Client: Which surface does this nanobody cover on its target, a Post-SET domain-containing protein from Mucoromycota?

The target is: MPATYTKEDTITDAEAVKKAYKPTHPGLFEVVYAEGSFNSELVASKDYKKDEVIVVVEGTTPGPKKYTSVQVSRDLHIELNSDLVFLNHSCDPSVSLDTDKMQLIANRDIKKGGPLTFFYPSSEWEMDQSFPCWCGAEKCSKSIQGAKYLSAETMDRYYVTSHIRELLNERGPEAAVAPPKKTT

The starting binder is: QVQLVETGGGLVQPGGSLRLSCTASGFLFEYYVMNWVRQAPGKGLEWLSGISGSGGITYYADSVKGRFTISRDNAKNTLYLQMNSLQPDDTAVYFCARQVAGGPPLSFNYWGQGTQVTVSS

The predicted pose of the binder on its target:
Amino acid sequence: MPATYTKEDTITDAEAVKKAYKPTHPGLFEVVYAEGSFNSELVASKDYKKDEVIVVVEGTTPGPKKYTSVQVSRDLHIELNSDLVFLNHSCDPSVSLDTDKMQLIANRDIKKGGPLTFFYPSSEWEMDQSFPCWCGAEKCSKSIQGAKYLSAETMDRYYVTSHIRELLNERGPEAAVAPPKKTT
Amino acid sequence: QVQLVETGGGLVQPGGSLRLSCTASGFLFEYYVMNWVRQAPGKGLEWLSGISGSGGITYYADSVKGRFTISRDNAKNTLYLQMNSLQPDDTAVYFCARQVAGGPPLSFNYWGQGTQVTVSS
């Protein structure tokens, strides 16, 4: 079978990448490639209304927990195998990723060209790689480590998929203490 | 086509003030965190300040906190930097930069050409 979809995080020649680029979901959304590392993003190719199902997620494969994978149940991660892997995190997300129905849903009206972002802890209990967040949201969590490390009060502001809701109920209302950051 | 154009640079005496502007086009300006970054002669890039898409949240580097004020006018697609109490070590080219939507900190995918600020007697 052909090779799976490969995400390129570091772009040295954006014009060459754009020239060769074929969107996996033409007419729905597309990657905007930019030179540098982690500078690319996913944007809407048309207008969407609040609560519109943008796409049913298909073509996924089981895989290990990695920064490119998405947790879909307590014990399972998948590779998205499409431009959807360019969905960046936001603490004021434009979309929700419903891993129970495998749907991408607009949280608000989105204009063509608008960035598509989702709240990573909505599906991820513990991030493979935590990161500081500068998404600009008014109630930004500042550090994205997974739902385990966020209070129930914080999580209540977001769409949350079923396995995360179950894990939060089992943990209780207070955030877990994050492990010490390891040096590189 | 995304464009960012900085204006308002110039020569100013120590203790003086300048206001920089950055006019944006080709994208939905209000959806993006915008930033100011500078590069002093022979030095690397130094991030100075950022502002959320709505303008409600601002960020400042310690080196400029209290002296510089970032703001934006989304109706005019314009980003501003008010710089007060300027010192010779503020001499640099000042850039407007668009932050990747939802990306890690200091990930800037579009830059303006820069405007020169020179602080000297």
């Amino acid at each position: 079978m052909p090779a799976t979809y490969t995400k390129e995080d570091t772009i040295t020649d954006a014009e060459a990448v754009k020239k060769a680029y074929k969107p996996t979901h033409p007419g729905l959304f597309e990657v905007v490639y930019a030179e540098g590392s982690f500078n690319s993003e996913l944007v809407a190719s048309k207008d969407y209304k609040k609560d519109e199902v943008i796409v049913v997620v298909e073509g996924t494969t089981p895989g290990p927990k990695k920064y490119t994978s998405v947790q879909v149940s307590r014990d399972l991660h998948i590779e998205l195998n499409s431009d959807l892997v360019f969905l960046n995190h936001s603490c004021d997300p434009s979309v929700s990723l419903d891993t129970d129905k495998m749907q991408l849903i607009a949280n608000r009206d989105i204009k063509k060209g608008g960035p598509l972002t989702f709240f990573y802890p909505s599906s991820e209990w513990e991030m493979d790689q935590s990161f500081p967040c500068w998404c600009g949201a008014e109630k930004c969590s500042k550090s994205i480590q997974g739902a385990k490390y966020l209070s129930a009060e914080t999580m209540d502001r977001y769409y949350v998929t079923s396995h995360i809701r179950e894990l939060l109920n089992e943990r209780g209302p207070e955030a877990a203490v994050a492990p010490p950051k390891k040096t590189t | 086509q995304v464009q960012l154009v900085e204006t308002g640079g110039g020569l100013v005496q120590p203790g003086g003030s300048l206001r920089l502007s950055c006019t944006a086009s080709g994208f939905l300006f209000e959806y993006y965190v915008m930033n100011w970054v500078r590069q002093a002669p022979g030095k690397g890039l130094e991030w100075l300040s950022g502002i959320s898409g709505s303008g409600g949240i601002t960020y400042y580097a310690d080196s400029v906190k209290g002296r510089f004020t970032i703001s934006r006018d989304n109706a005019k697609n314009t980003l501003y930097l008010q710089m007060n109490s300027l010192q010779p070590d503020d001499t640099a080219v000042y850039f407007c930069a668009r932050q990747v939507a939802g990306g890690p900190p200091l990930s800037f995918n579009y830059w303006g050409q820069g405007t020169q600020v020179t602080v000297s007697s």

Consultant: It covers mostly loops, including target Phe38 and Asn39, Pro115, and the stretch around Trp134, along with Glu41 on a strand. Numbering is sequential along each chain and follows no antibody scheme. All structures and binding effects here are computed predictions rather than measurements.

Client: The first candidate is L106Y, in CDR3, where Leu106 rests against target Trp134. What happens?

Consultant: The change is predicted to stabilize the complex, and this becomes the running best. Tyr106 meets the same tryptophan, probably offering it a broader, flatter face than leucine does.

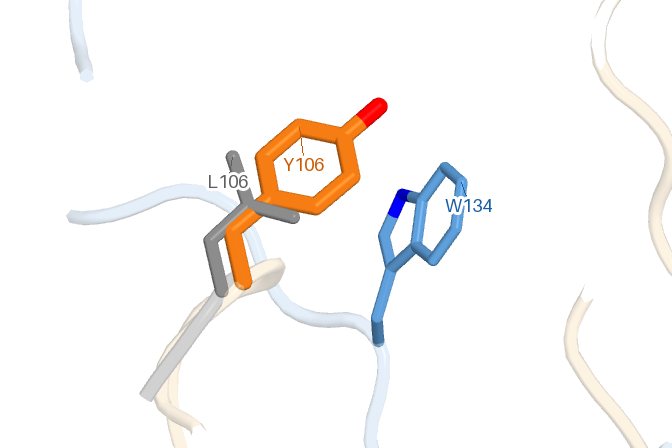
L106Y beside target Trp134, with the old side chain gray, the new one orange and the target blue. In every panel, a dashed line is a polar contact in that particular model; the description keeps to bonds found in a majority of the models.

Client: What about adding L28A/G103M? Leu28 in CDR1 contacts target Lys111, while Gly103 in CDR3 grazes target His89, Phe131, Pro132 and Trp134.

Consultant: The pair underperforms badly in silico and is dropped. No reliable binding pose emerges. Methionine may crowd the loop, or alanine may remove useful packing, but the effects cannot be separated.

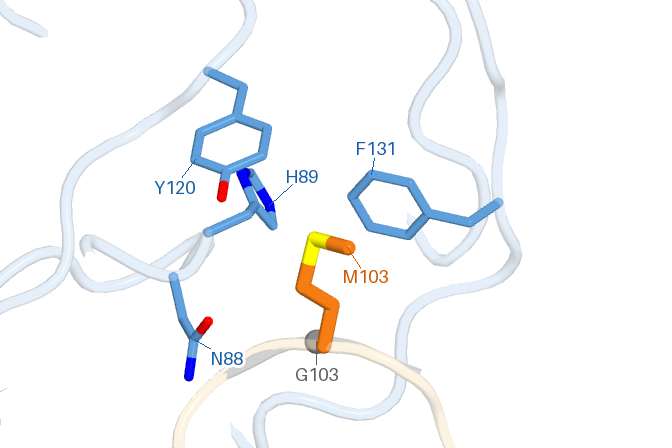
G103M with target Asn88, His89, Tyr120 and Phe131.

Client: And S107G/N109L, in CDR3? Ser107 only brushes target Asn39, while Asn109 lies against that residue and hydrogen-bonds to its backbone.

Consultant: This candidate outperforms the running best in silico, so both changes join L106Y. The pose shifts, the Gly107 backbone hydrogen-bonds to target Asn39, and Leu109 meets target Ala34, Asn39 and Glu41. Binder Pro104 and Tyr106 gain target Phe131, and Tyr106 also reaches Cys133, although binder Pro105 leaves target Pro132 and Trp134. Glycine's flexibility and leucine's nonpolar surface may reseat the loop together; neither can be credited alone.

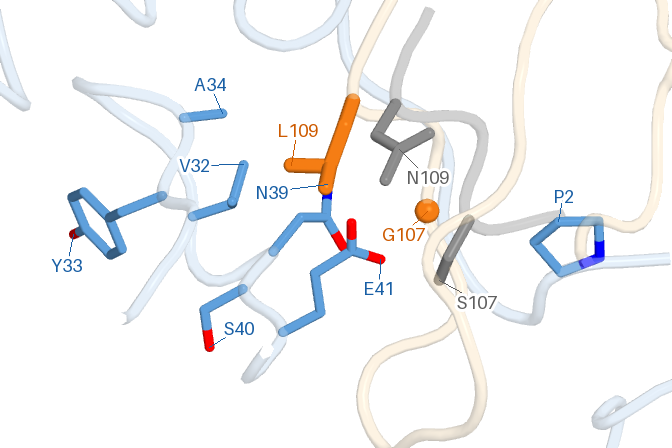
S107G/N109L with target Pro2, Val32, Tyr33, Ala34, Asn39, Ser40 and Glu41.

Client: Arg98 in CDR3 forms a salt bridge with target Glu41. How does R98H fare?

Consultant: It is predicted to destabilize the complex greatly, so arginine stays. Histidine, shorter and mostly neutral, finds no lasting partner. The binder shifts, and its Tyr106 loses target Phe131 and Cys133. New contacts, including a salt bridge from binder Glu30 to target Lys111, apparently cannot compensate.

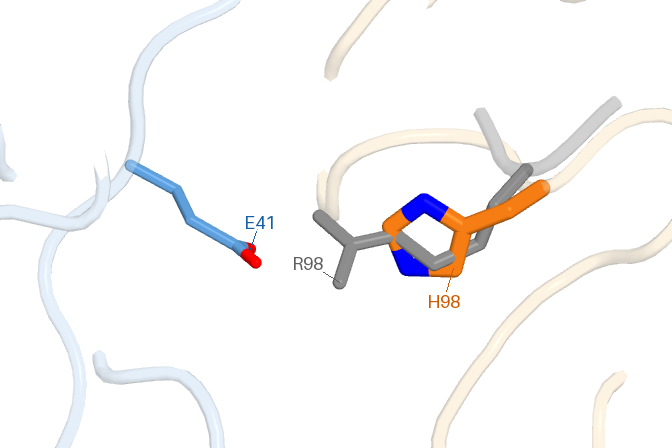
R98H with target Glu41.

Client: In the same loop, Pro104 sits against target Phe131, and Phe108 against target Tyr5. What does P104W/F108T do?

Consultant: It underperforms by a wide margin in silico and is set aside. Without a dependable pose, contacts cannot explain why. Losing proline's rigidity, adding tryptophan's bulk or removing the phenylalanine ring could each contribute.

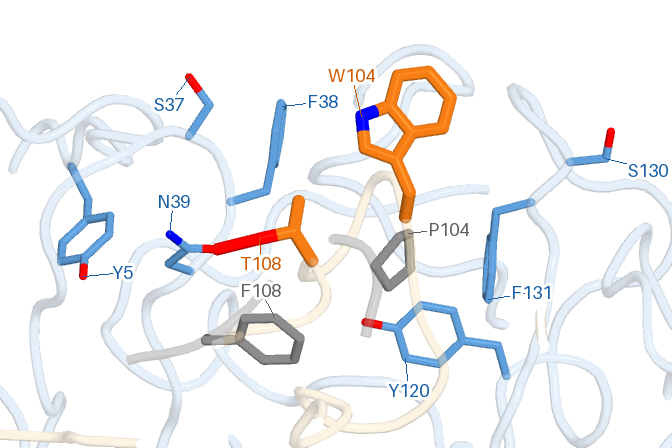
P104W/F108T with target Tyr5, Ser37, Phe38, Asn39, Tyr120, Ser130 and Phe131.

Client: Binder Pro105 currently touches target Asn39. What about P105Y?

Consultant: Predicted stability is about the same, and the running best keeps proline. Tyr105 leans on target Phe38, and gains elsewhere include a hydrogen bond from binder Tyr106 to the backbone of target Trp134. Extra contacts need not add up to a better design.

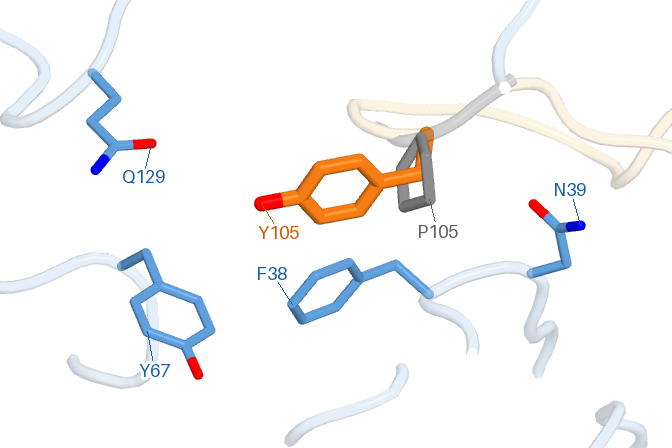
P105Y with target Phe38, Asn39, Tyr67 and Gln129.

Client: Back to binder Arg98 and its bridge to target Glu41: what happens with R98K?

Consultant: Lysine is predicted to destabilize the complex sharply and is not kept. The salt bridge survives, but the pose moves and binder Tyr106 again loses target Phe131 and Cys133. Taken with histidine, this suggests that charge is not enough: arginine's reach and flat, branched tip may set the binder's position.

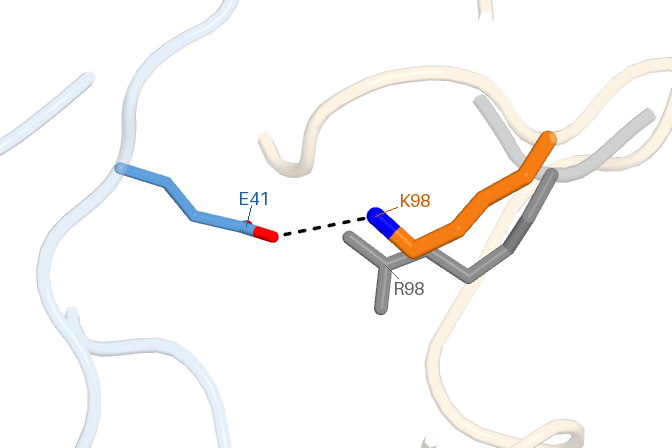
R98K with target Glu41.

Client: Binder Tyr106 lies against target Phe131, Cys133, Trp134 and Cys135, and binder Gly107 has its backbone bond to target Asn39. How does Y106L/G107A compare?

Consultant: It underperforms in silico, and neither change carries forward. Leu106 only skims target Trp134, while Ala107 loses the hydrogen bond and just brushes target Phe38 and Asn39. Either loss could matter, despite a new backbone bond between binder Gly103 and target Trp134.

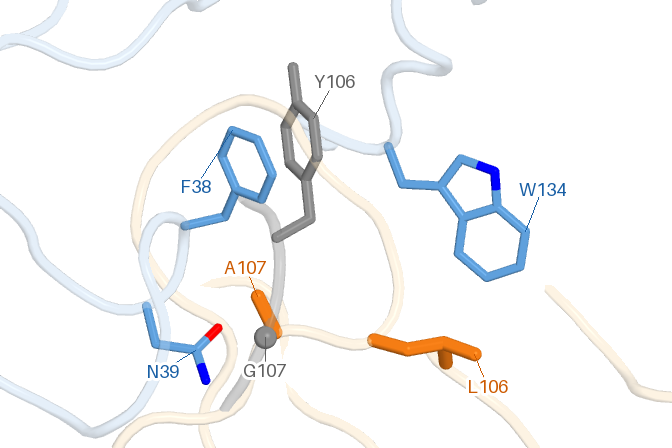
Y106L/G107A with target Phe38, Asn39 and Trp134, the old binder laid onto the new pose.

Client: Gly102 in CDR3 makes faint contact with target Asn88, His89, Thr117 and Cys135. What comes of G102L?

Consultant: The candidate underperforms severely in silico, so glycine remains. No trustworthy pose is found. There may be no room for leucine, or the loop may need a backbone shape that glycine adopts more easily.

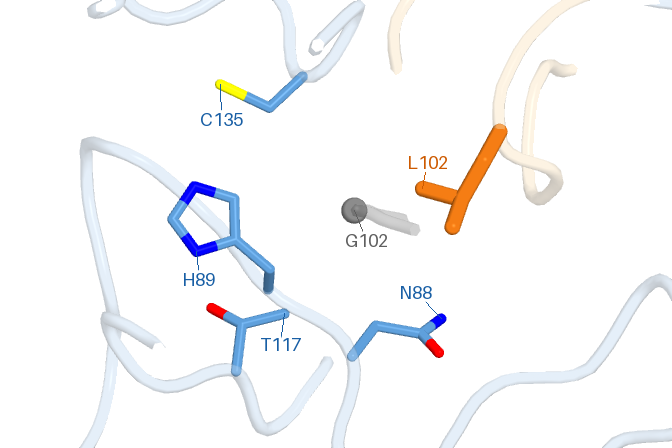
G102L laid onto the earlier design's pose, with target Asn88, His89, Thr117 and Cys135.

Client: In the running best, binder Leu28 rests on target Gly113. And L28D?

Consultant: That change is predicted to destabilize the complex and is left out. Asp28 holds no steady contact, binder Tyr31 loses target Pro115, and binder Tyr32 loses both its hydrogen bond and its packing with target Glu41. A charge in place of a nonpolar side chain seems to unsettle neighbouring parts of CDR1.

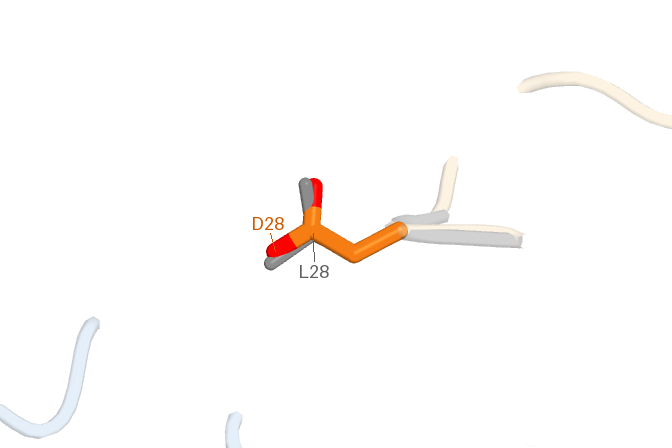
L28D, with the old binder laid onto the new pose and no target residue close enough to draw.

Client: Consider Y32T/Y59F. Binder Tyr32 hydrogen-bonds to target Glu41 and lies against it and Pro115; Tyr59, in CDR2, scarcely reaches target Gly136.

Consultant: In silico, the pair underperforms heavily and is discarded. It yields no convincing pose. Losing the Tyr32 contacts is a plausible cause, but neither change is tested alone.

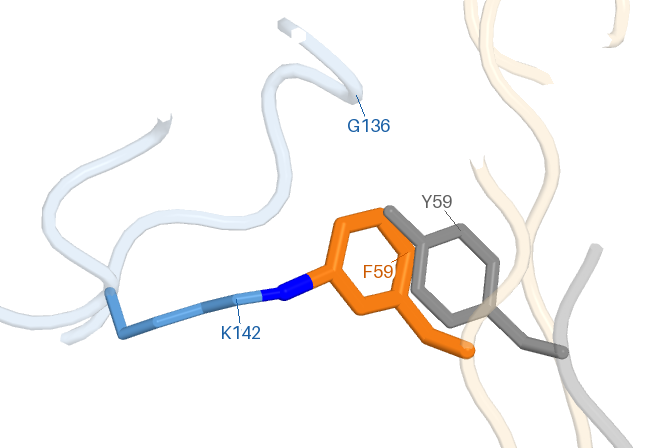
Y59F with target Gly136 and Lys142.

Client: Val33 in CDR1 lightly touches target Cys135 and Gly136. How does V33Y do?

Consultant: It is predicted to destabilize the complex strongly, so valine stays. The binder cannot be placed with confidence, which leaves crowding by the larger ring as only a guess.

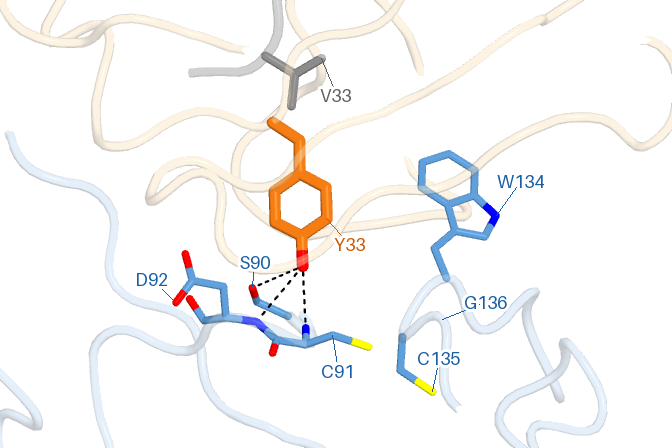
V33Y with target Ser90, Cys91, Asp92, Trp134, Cys135 and Gly136.

Client: What about Y32W, at the binder tyrosine that engages target Glu41 and Pro115?

Consultant: It greatly underperforms the running best in silico and is rejected. Trp32 keeps those contacts, hydrogen bond included, and adds target Val43 and Gly114. However, the pose shifts and binder Tyr106 loses target Phe131, Cys133 and Trp134. The local gain appears to cost packing in CDR3.

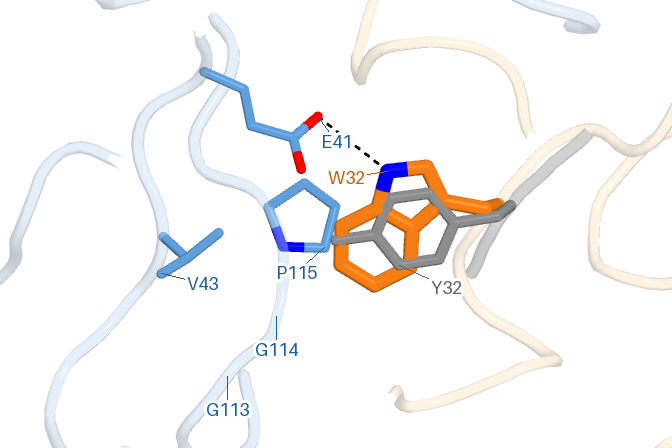
Y32W with target Glu41, Val43, Gly113, Gly114 and Pro115.

Client: Y106G removes the binder ring that meets target Phe131, Cys133, Trp134 and Cys135. What follows?

Consultant: Glycine is predicted to destabilize the complex, and the running best stands. Gly106 merely grazes target Asn39. Binder Pro104 and Pro105 pick up target Phe38 and Trp134, respectively, but probably cannot replace the ring's packing.

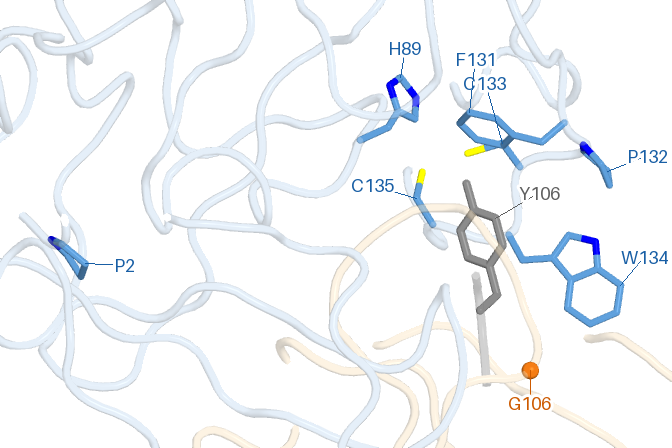
Y106G with target Pro2, His89, Phe131, Pro132, Cys133, Trp134 and Cys135.

Client: And Y106F, starting from the same tyrosine on the same patch?

Consultant: It outperforms tyrosine in silico and becomes the running best. Phe106 keeps the same partners, so the contacts alone do not explain the gain. This largely nonpolar patch may prefer a ring without a hydroxyl, which is costly to strip of water.

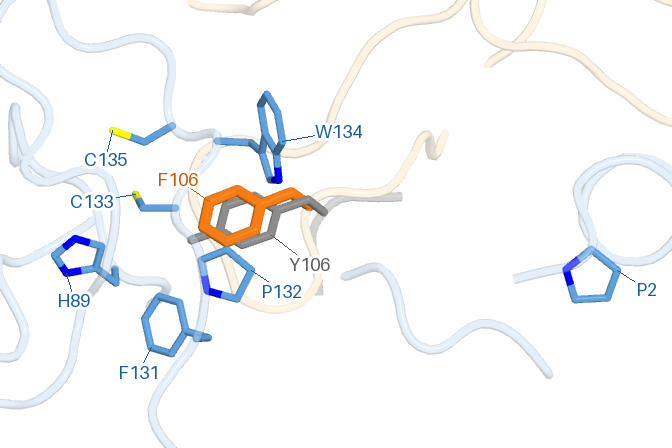
Y106F with target Pro2, His89, Phe131, Pro132, Cys133, Trp134 and Cys135.

Client: Which design is best overall?

Consultant: The one carrying L106F/S107G/N109L. It far outperforms the start in silico, and its interface is predicted with confidence.

Its sequence is: QVQLVETGGGLVQPGGSLRLSCTASGFLFEYYVMNWVRQAPGKGLEWLSGISGSGGITYYADSVKGRFTISRDNAKNTLYLQMNSLQPDDTAVYFCARQVAGGPPFGFLYWGQGTQVTVSS

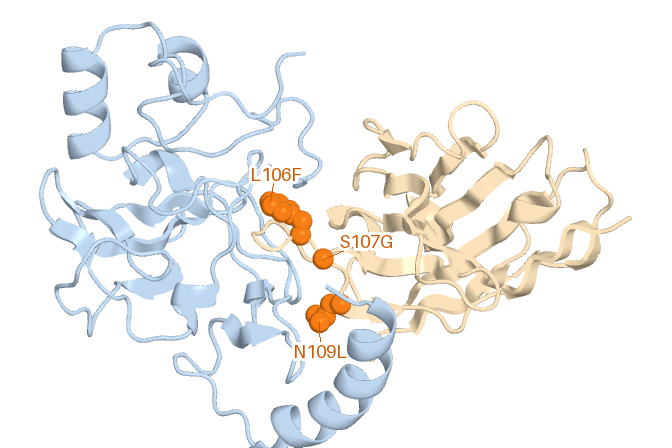
The whole final complex, with the target pale blue, the binder pale orange and side chains that differ from the start as orange spheres.

Client: What does this target want from a binder?

Consultant: The predictions favor an aromatic ring at binder position 106, with phenylalanine the best tried, against target Phe131, Cys133, Trp134 and Cys135. At target Glu41 they favor binder Arg98 and Tyr32, where even similar side chains shift the pose. Around target Asn39, they favor flexible Gly107 and nonpolar Leu109 in the binder, supported as a pair. Binder position 28 prefers leucine to aspartate, while 105 accepts proline or tyrosine.

They argue against bulky replacements for binder Val33 and Gly102 and, less certainly because those changes come paired, against disturbing Gly103, Pro104 or Phe108. They also disfavor local gains that pull the ring at 106 off its patch.